# Designing a minibinder against CyaY

A tryptophan lies on a β-strand of CyaY, an iron-sulfur cluster assembly protein from unclassified Burkholderiales, offering its broad aromatic ring to an 85-residue helical minibinder. All structures and outcomes here come from computation, not from experiment.

Target sequence: MSETQFLHRVEETLVRIEAALDEAGVDADCSRSGHVLTIELENGAQIVVNAQAPTRQIWVASRSSGAMHFDADADRWIDRRSGAELFESLSRVVTALRGAETHLLG

Starting binder: SEEEEEEEERELRFEMRIARRVIRQIIAARNARRARGPSPATDEALRALVKFAYALLDAIEESFPGNPEARRFVRAMRRLVRRLA

Folding the sequences together gives this model.
């Protein structure tokens, strides 16, 4: 996958994450700069999503989840260590940080 | 086991490499801001990279709690990010 194709998919993915948060009714302040998306939950907890072009990966970091990294796999992003899909992982992280079940649809 | 320790060291080195790359991006953004003057776009970009750096350093600390190399690295990098922000 070329860097241009990668960054295009990243852009689509970040837009989708913001939309999924809105659709799920998550009260979050999202800010976006380039390929970094910062999600600040109502309780102040933060999830940061960043693209790493040299590795062709999306990286997710939060205080409670540690670092996760996802490779493109067809039309999905997969964490090779866990087998989890990006939106599944984000749902779990947001659920844990909020204390309320949250389903983010990709 | 020796195999588990080797895997942990490789994983730690990979995450430290990414953290160093993010810090170089912060330095580059800060230099650009100094040269061109502040703007809403460059200020936001710098803040986003700083937030990601702290989140990544927190994640490294949590992932390797008994590892002295990780602890030294996280401490040093937090100090550097603080000076750059």
């Amino acid at each position: 996958m070329s860097e241009t194709q990668f960054l295009h998919r990243v852009e689509e993915t970040l837009v989708r994450i913001e939309a999924a948060l809105d659709e799920a009714g998550v009260d979050a302040d999202c800010s976006r700069s380039g390929h970094v998306l910062t999600i600040e939950l109502e309780n102040g907890a933060q999830i940061v999503v960043n693209a790493q072009a040299p590795t062709r990966q999306i990286w997710v970091a939060s205080r409670s989840s540690g670092a996760m990294h996802f490779d493109a796999d067809a039309d999905r992003w997969i964490d090779r260590r866990s087998g989890a899909e990006l939106f599944e992982s984000l749902s779990r992280v947001v659920t844990a940080l909020r204390g309320a079940e949250t389903h983010l649809l990709g | 086991s020796e195999e588990e320790e080797e895997e942990e060291e490789r994983e730690l080195r990979f995450e430290m490499r990414i953290a160093r790359r993010v810090i170089r991006q912060i330095i580059a953004a800060r230099n650009a801001r100094r040269a061109r003057g502040p703007s809403p776009a460059t200020d936001e970009a710098l803040r986003a990279l700083v937030k990601f750096a702290y989140a990544l350093l927190d994640a490294i600390e949590e992932s390797f709690p008994g590892n002295p190399e990780a602890r030294r690295f996280v401490r040093a990098m937090r100090r550097l990010v603080r000076r750059l922000a």

That tryptophan is the target's Trp59. Initially, Phe14, Glu15 and Ile18 of the binder's first helix lie against it, as do Phe52 and Leu56 of the second. Each variant is made from the current lead, the best design so far, and compared with it.

## Phe14Tyr/Ile18Phe/Glu62Asp

What happens with Phe14Tyr/Ile18Phe in the first helix and Glu62Asp in the second? The variant ranks better and becomes the current lead.

The pose shifts. Tyr14 leaves the target's Thr55 and Trp59, hydrogen-bonds to His69 and rests against Arg81. Phe18 keeps the target's Trp59 and trades Gln52 for Ala67 and His69. Asp62 forms a salt bridge with the target's Arg63, which the glutamate only grazed, while binder Glu11 loses its bridge to Arg81. No single change can be credited.

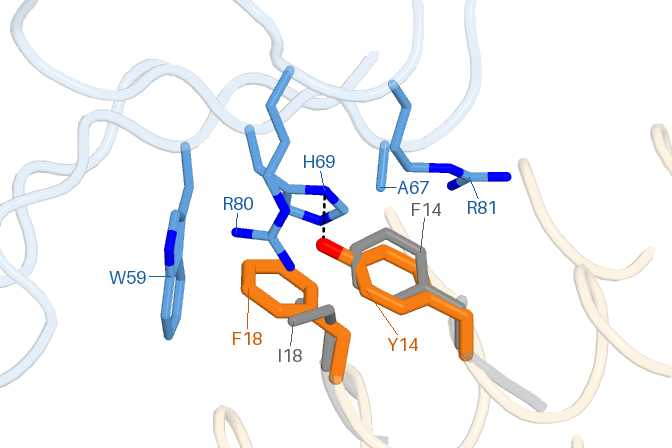
Phe14Tyr and Ile18Phe near the target's Trp59, His69 and Arg81, with the old binder laid onto the new pose, old side chains gray, new ones orange and target residues blue. Throughout, dashed lines are the polar contacts of just the one model drawn; some don't hold up in repeat predictions, and the text doesn't count them.

## Arg10Glu

Does reversing a first-helix charge with Arg10Glu matter? The ranking stays about the same, and the lead stands. Neither side chain holds a lasting contact with CyaY, although binder Arg21 slips off the target's Trp59.

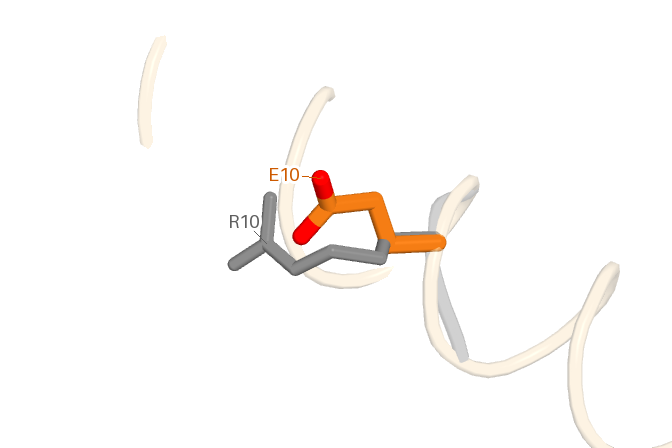
Arg10Glu, with the old binder laid onto the new pose and no target residue near enough to draw.

## Arg21Glu

How does Arg21Glu fare, further along that helix? It ranks level with the lead and is not kept. Both residues lean on the target's Trp59, suggesting that their aliphatic stems matter more than their charges. Binder Glu44 also gains a hydrogen bond to the target's Gly34 backbone.

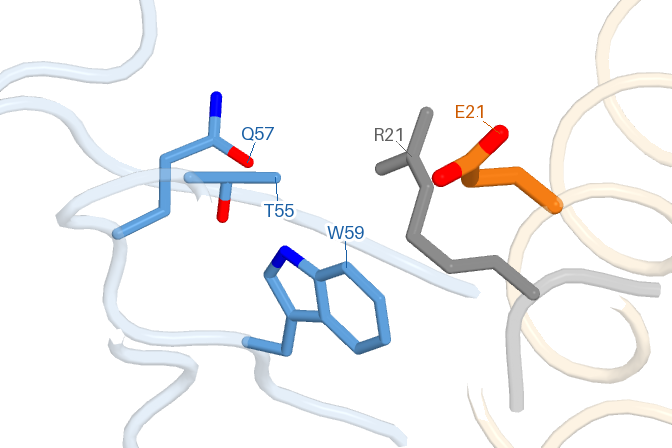
Arg21Glu with the target's Thr55, Gln57 and Trp59.

## Arg21Trp/Ala48Met/Lys51His

What does Arg21Trp/Ala48Met/Lys51His do across the two helices? This variant ranks far worse and is dropped.

In the lead, Arg21 meets the target's Trp59, Ala48 its Val36, and Lys51 its Thr38 and Val48. The variant cannot be placed reliably, so its contacts are unknown. Added bulk may crowd the strands, but the changes cannot be separated.

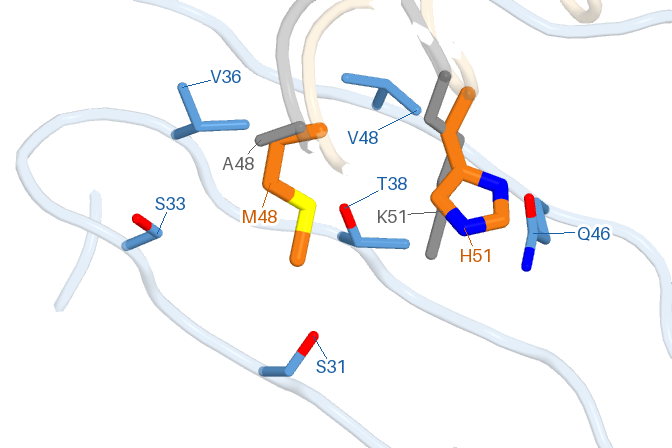
Ala48Met and Lys51His near the target's Val36, Thr38 and Val48.

## Asp58Gln

What follows when Asp58Gln removes a second-helix charge? The ranking hardly moves, and the lead is retained. Asp58 forms a salt bridge with the target's Arg63, whereas Gln58 finds no stable partner. That bridge seems dispensable, perhaps because binder Asp62 pairs with the same arginine. The bond from binder Glu44 to the target's Gly34 backbone appears here too.

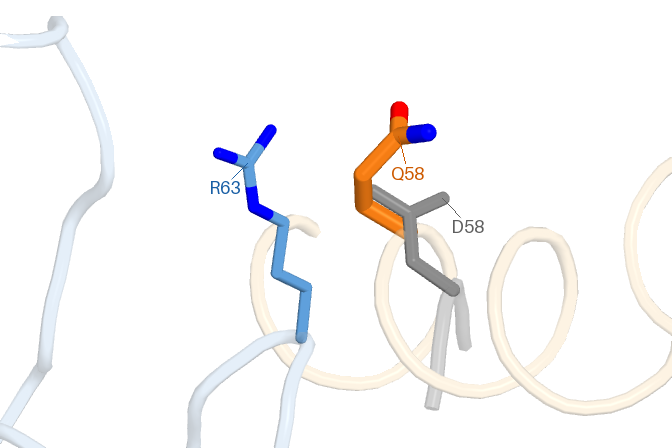
Asp58Gln beside the target's Arg63.

## Phe18Tyr/Arg21Gly

How does the first helix respond to Phe18Tyr/Arg21Gly? The pair is computed to be unfavorable and is discarded.

The lead's Phe18 nestles among the target's Trp59, Ala67 and His69, with binder Arg21 also against the tryptophan. The variant's position is uncertain. A hydroxyl could be costly to bury, and glycine both removes a contact and tends to loosen helices, so either change could be responsible.

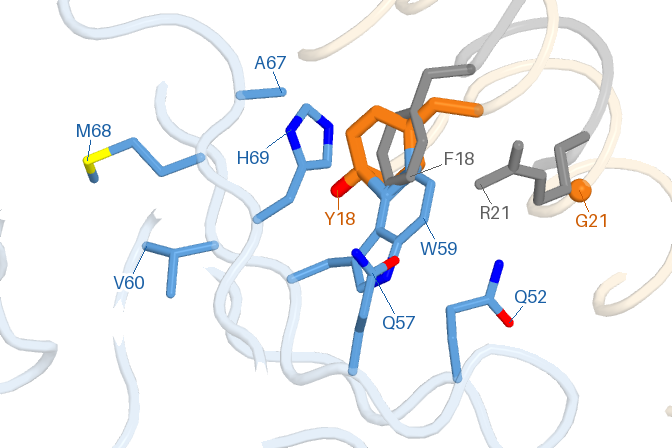
Phe18Tyr and Arg21Gly near the target's Trp59, Ala67 and His69.

## Glu44Lys/Phe52Ser

What comes of Glu44Lys/Phe52Ser in the second helix? It ranks worse, leaving the lead in place.

Glu44 hydrogen-bonds through its backbone to the target's Ser33, and Phe52 covers the target's Val48, Asn50, Trp59, Val60 and Ala61. No dependable arrangement emerges for the variant. Small, polar serine would probably leave this largely nonpolar patch uncovered, though the charge reversal may contribute.

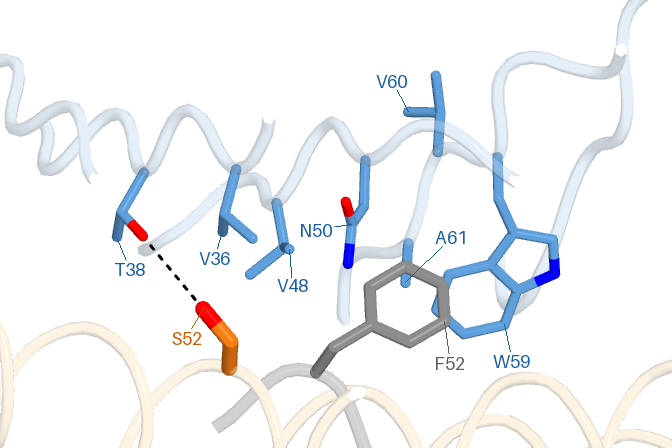
Phe52Ser over the target's Val48, Asn50, Trp59 and Ala61.

## Tyr14Gln

What is the effect of Tyr14Gln? The change is computed to be unfavorable, so the tyrosine stays. Tyr14 hydrogen-bonds to the target's His69 and lies against both it and Arg81, while the glutamine variant has no trustworthy pose. Glutamine can also form hydrogen bonds, which suggests that the ring's flat surface and reach matter.

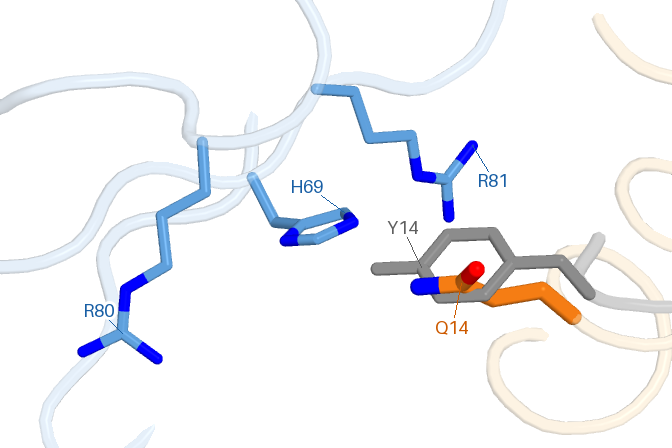
Tyr14Gln with the target's His69, Arg80 and Arg81.

## Leu56Thr/Asp58Glu

Where does Leu56Thr/Asp58Glu leave the design? It ranks below the lead and is set aside.

Leu56 touches the target's Ala67 and Asp58 pairs with its Arg63, but the variant's contacts cannot be read with confidence. Since binder position 58 tolerates glutamine, the shorter, more polar Thr56 is the likelier cause, though it is not tested alone.

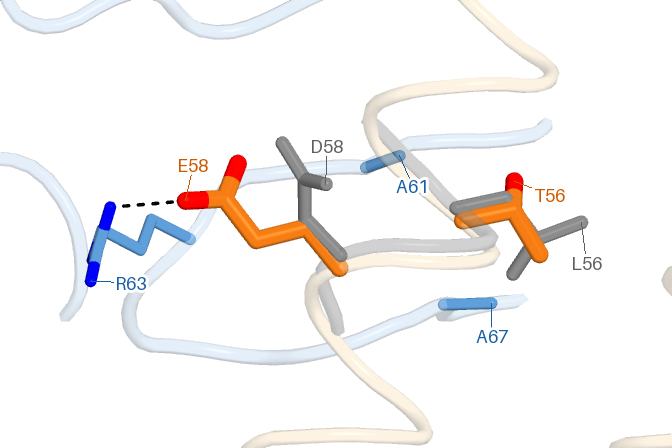
Leu56Thr and Asp58Glu near the target's Ala61, Arg63 and Ala67.

## Phe52Arg

What does Phe52Arg do on its own? It ranks far worse and is rejected. Phe52 spans the target's strands from Val48 to Trp59 and Ala61, and with arginine the binder finds no convincing placement. The likely cost is a flexible, charged side chain on a patch with no acidic partner for it.

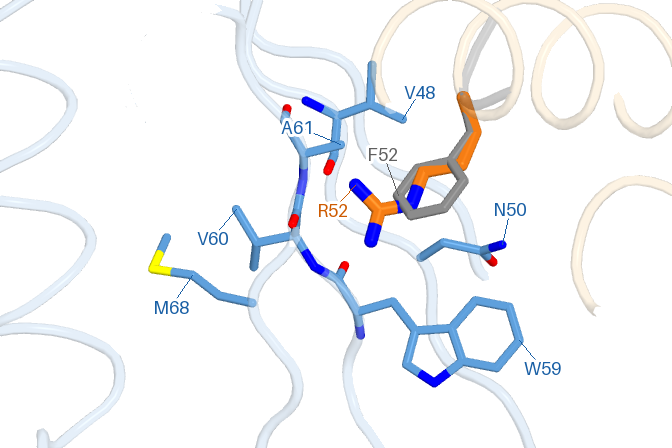
Phe52Arg, laid onto the earlier design's pose, with the target's Val48, Trp59 and Ala61.

## Glu15Gln

How much difference does Glu15Gln make? The variant ranks far better and takes over as the current lead.

Glu15 only brushes the target's Ala67 and Arg81. Gln15 settles against Gly66 and Ala67 and hydrogen-bonds to the Ala67 backbone. An amide can donate a hydrogen bond and is easier to bury than a carboxylate, which may explain the gain. Binder Glu11 also recovers its salt bridge with the target's Arg81, and binder Leu56 replaces binder Ala59 against the target's Gly66.

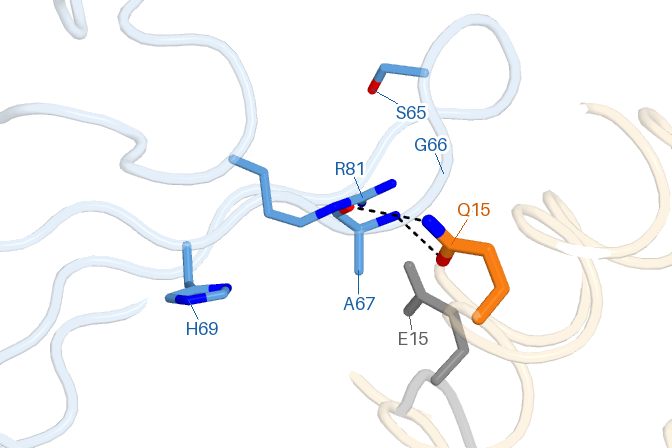
Glu15Gln with the target's Gly66, Ala67 and Arg81.

## Phe52Leu

How does Phe52Leu, which stays hydrophobic, compare? It ranks worse, and the phenylalanine is retained.

Leu52 still reaches the target's Val48 and Asn50 but loses Trp59, Val60 and Ala61. Binder Phe18 also leaves the target's His69. New contacts, from binder Tyr14 to the target's Ala67 and from binder Gln25 to the target's Gln52 and Trp59, evidently do not compensate. The patch seems to need the ring's breadth.

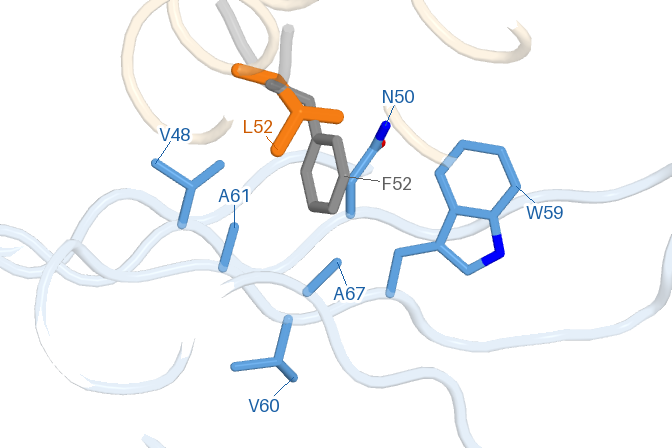
Phe52Leu over the target's Val48, Asn50, Trp59 and Ala61.

## Arg10Glu/Ala48Gly

What results from Arg10Glu/Ala48Gly? The combination is computed to be favorable, and both changes enter the current lead.

Binder position 10 remains clear of CyaY. Ala48 rested on the target's Val36, whereas Gly48 only skims Val36 and Asn50. Binder Phe18 now reaches the target's Met68, and binder Phe52 its Ala67. Arg10Glu alone was neutral in an earlier lead, so the glycine plausibly helps by letting the helix settle, although it is not tested separately.

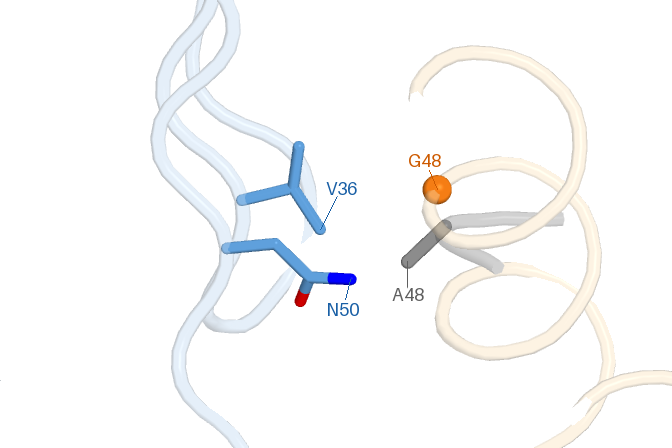
Ala48Gly beside the target's Val36 and Asn50.

## Ala55Val

What does Ala55Val do midway along the second helix? It ranks far better and becomes the current lead.

Ala55 scarcely reaches the target's Val48 and Ala61, while Val55 sits against the target's Ala61 and Ser62. The extra methyl groups probably fill a gap over this strand. Binder Glu44 also comes to rest on the target's Ser33.

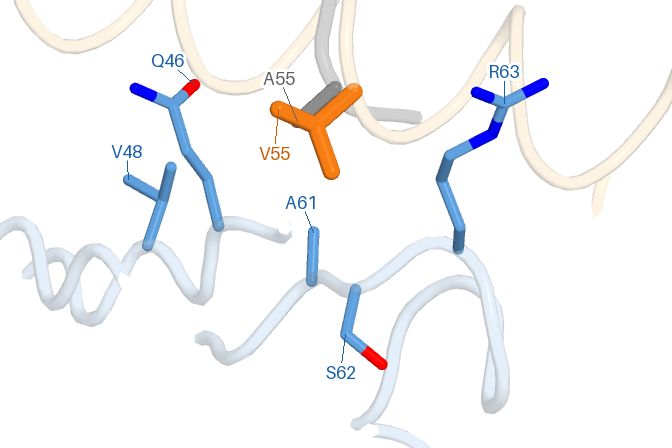
Ala55Val with the target's Val48, Ala61 and Ser62.

## Gln25Arg

Does Gln25Arg in the first helix alter the ranking? It comes out about even and is not adopted. Gln25 touches the target's Trp59, and Arg25 keeps that contact, reaches the target's Pro54 and hydrogen-bonds to its Gln52. The contacts do not explain why these additions bring no gain.

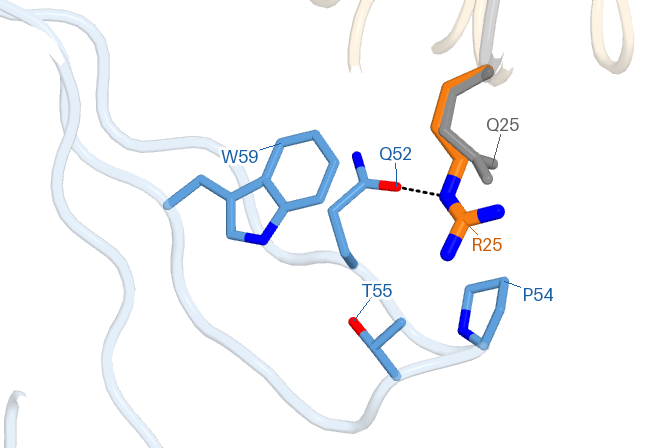
Gln25Arg near the target's Gln52, Pro54 and Trp59.

## Ala32Val

What about Ala32Val, later in the first helix? The change is computed to be neutral, so the lead stands. Neither residue engages CyaY consistently, and the added bulk presumably has nothing on the target to meet.

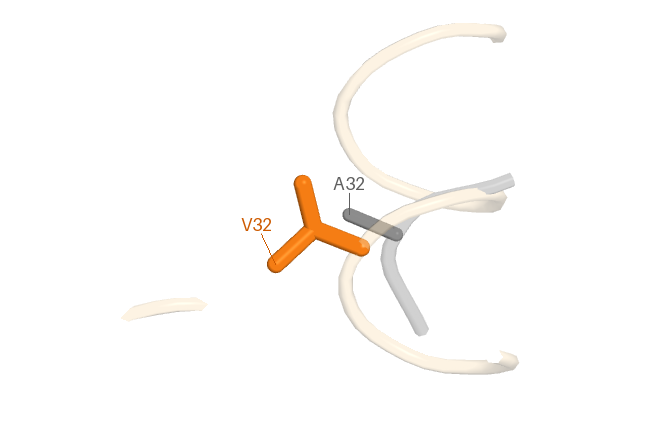
Ala32Val, with no target residue close enough to show.

## Gly48Glu/Leu49Ala/Phe52Trp

How does the second helix take Gly48Glu/Leu49Ala/Phe52Trp? The trio is computed to be strongly unfavorable and is dropped.

In the lead, Gly48 and Leu49 only graze the target's strands around Asn50, while Phe52 covers the patch beside the target's Trp59. The variant's pose is unresolved. Glutamate and tryptophan may overfill a close fit, and alanine may weaken the binder's own packing, but no cause is isolated.

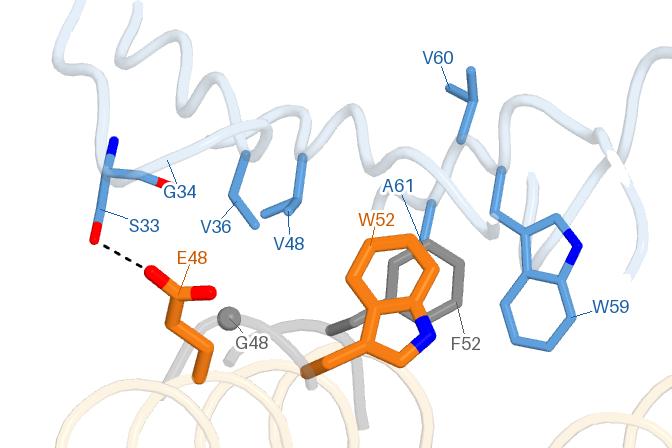
Gly48Glu and Phe52Trp near the target's Val36, Val48 and Trp59.

## Arg21Glu

Does Arg21Glu behave differently in the current lead? Again it ranks about the same, and the arginine stays. Either side chain lies along the target's Trp59, supporting the idea that charge matters little here.

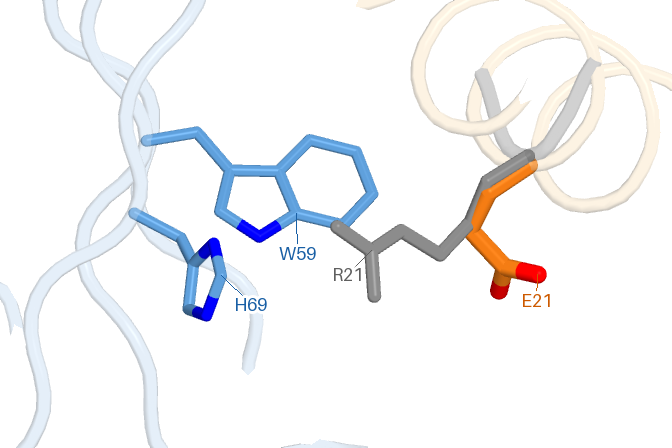
Arg21Glu with the target's Trp59 and His69.

## The final design

The best design is the lead produced by Ala55Val, carrying Arg10Glu/Phe14Tyr/Glu15Gln/Ile18Phe/Ala48Gly/Ala55Val/Glu62Asp. It ranks far better than the start, and its interface is predicted with confidence.

Final binder: SEEEEEEEEEELRYQMRFARRVIRQIIAARNARRARGPSPATDEALRGLVKFAYVLLDAIEDSFPGNPEARRFVRAMRRLVRRLA

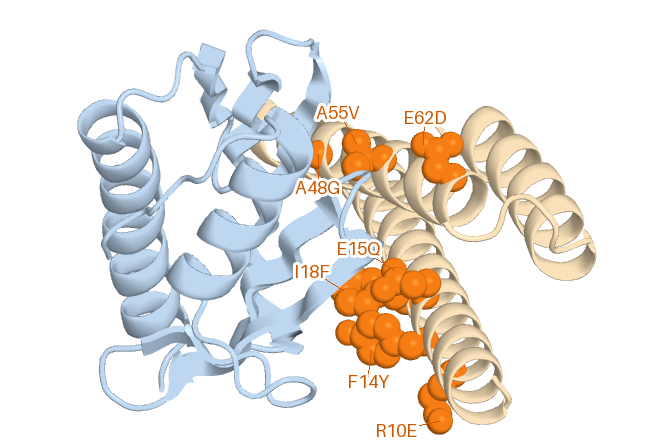
The whole final complex, with the target pale blue, the binder pale orange and side chains that differ from the start as orange spheres.

## What CyaY wants from a binder

The predictions favor aromatic rings around the target's Trp59. Binder Phe52 covers the strands from Val48 to Ala61, and binder Phe18 bridges the tryptophan, Ala67, Met68 and His69. Binder positions 21, 22 and 25 also meet the tryptophan, with 21 accepting either charge and 25 glutamine or arginine.

The clearest gains come from close local fits: a neutral amide at binder position 15 for the target's Ala67 backbone, and valine at binder position 55 against the target's Ala61 and Ser62. Tyrosine suits binder position 14, beside the target's His69 and Arg81. Less certainly, the predictions favor glycine at binder position 48 and leucine at 56.

At the edges, binder Glu11 and Asp62 pair with the target's Arg81 and Arg63, although neither bridge is tested alone. Binder positions 10, 32 and 58 tolerate the single changes tried.

The predictions argue against leucine or arginine at binder position 52, glutamine at 14 and glutamate at 15. Serine or tryptophan at 52 and larger residues at 48 also warrant caution, though they appear only alongside other changes.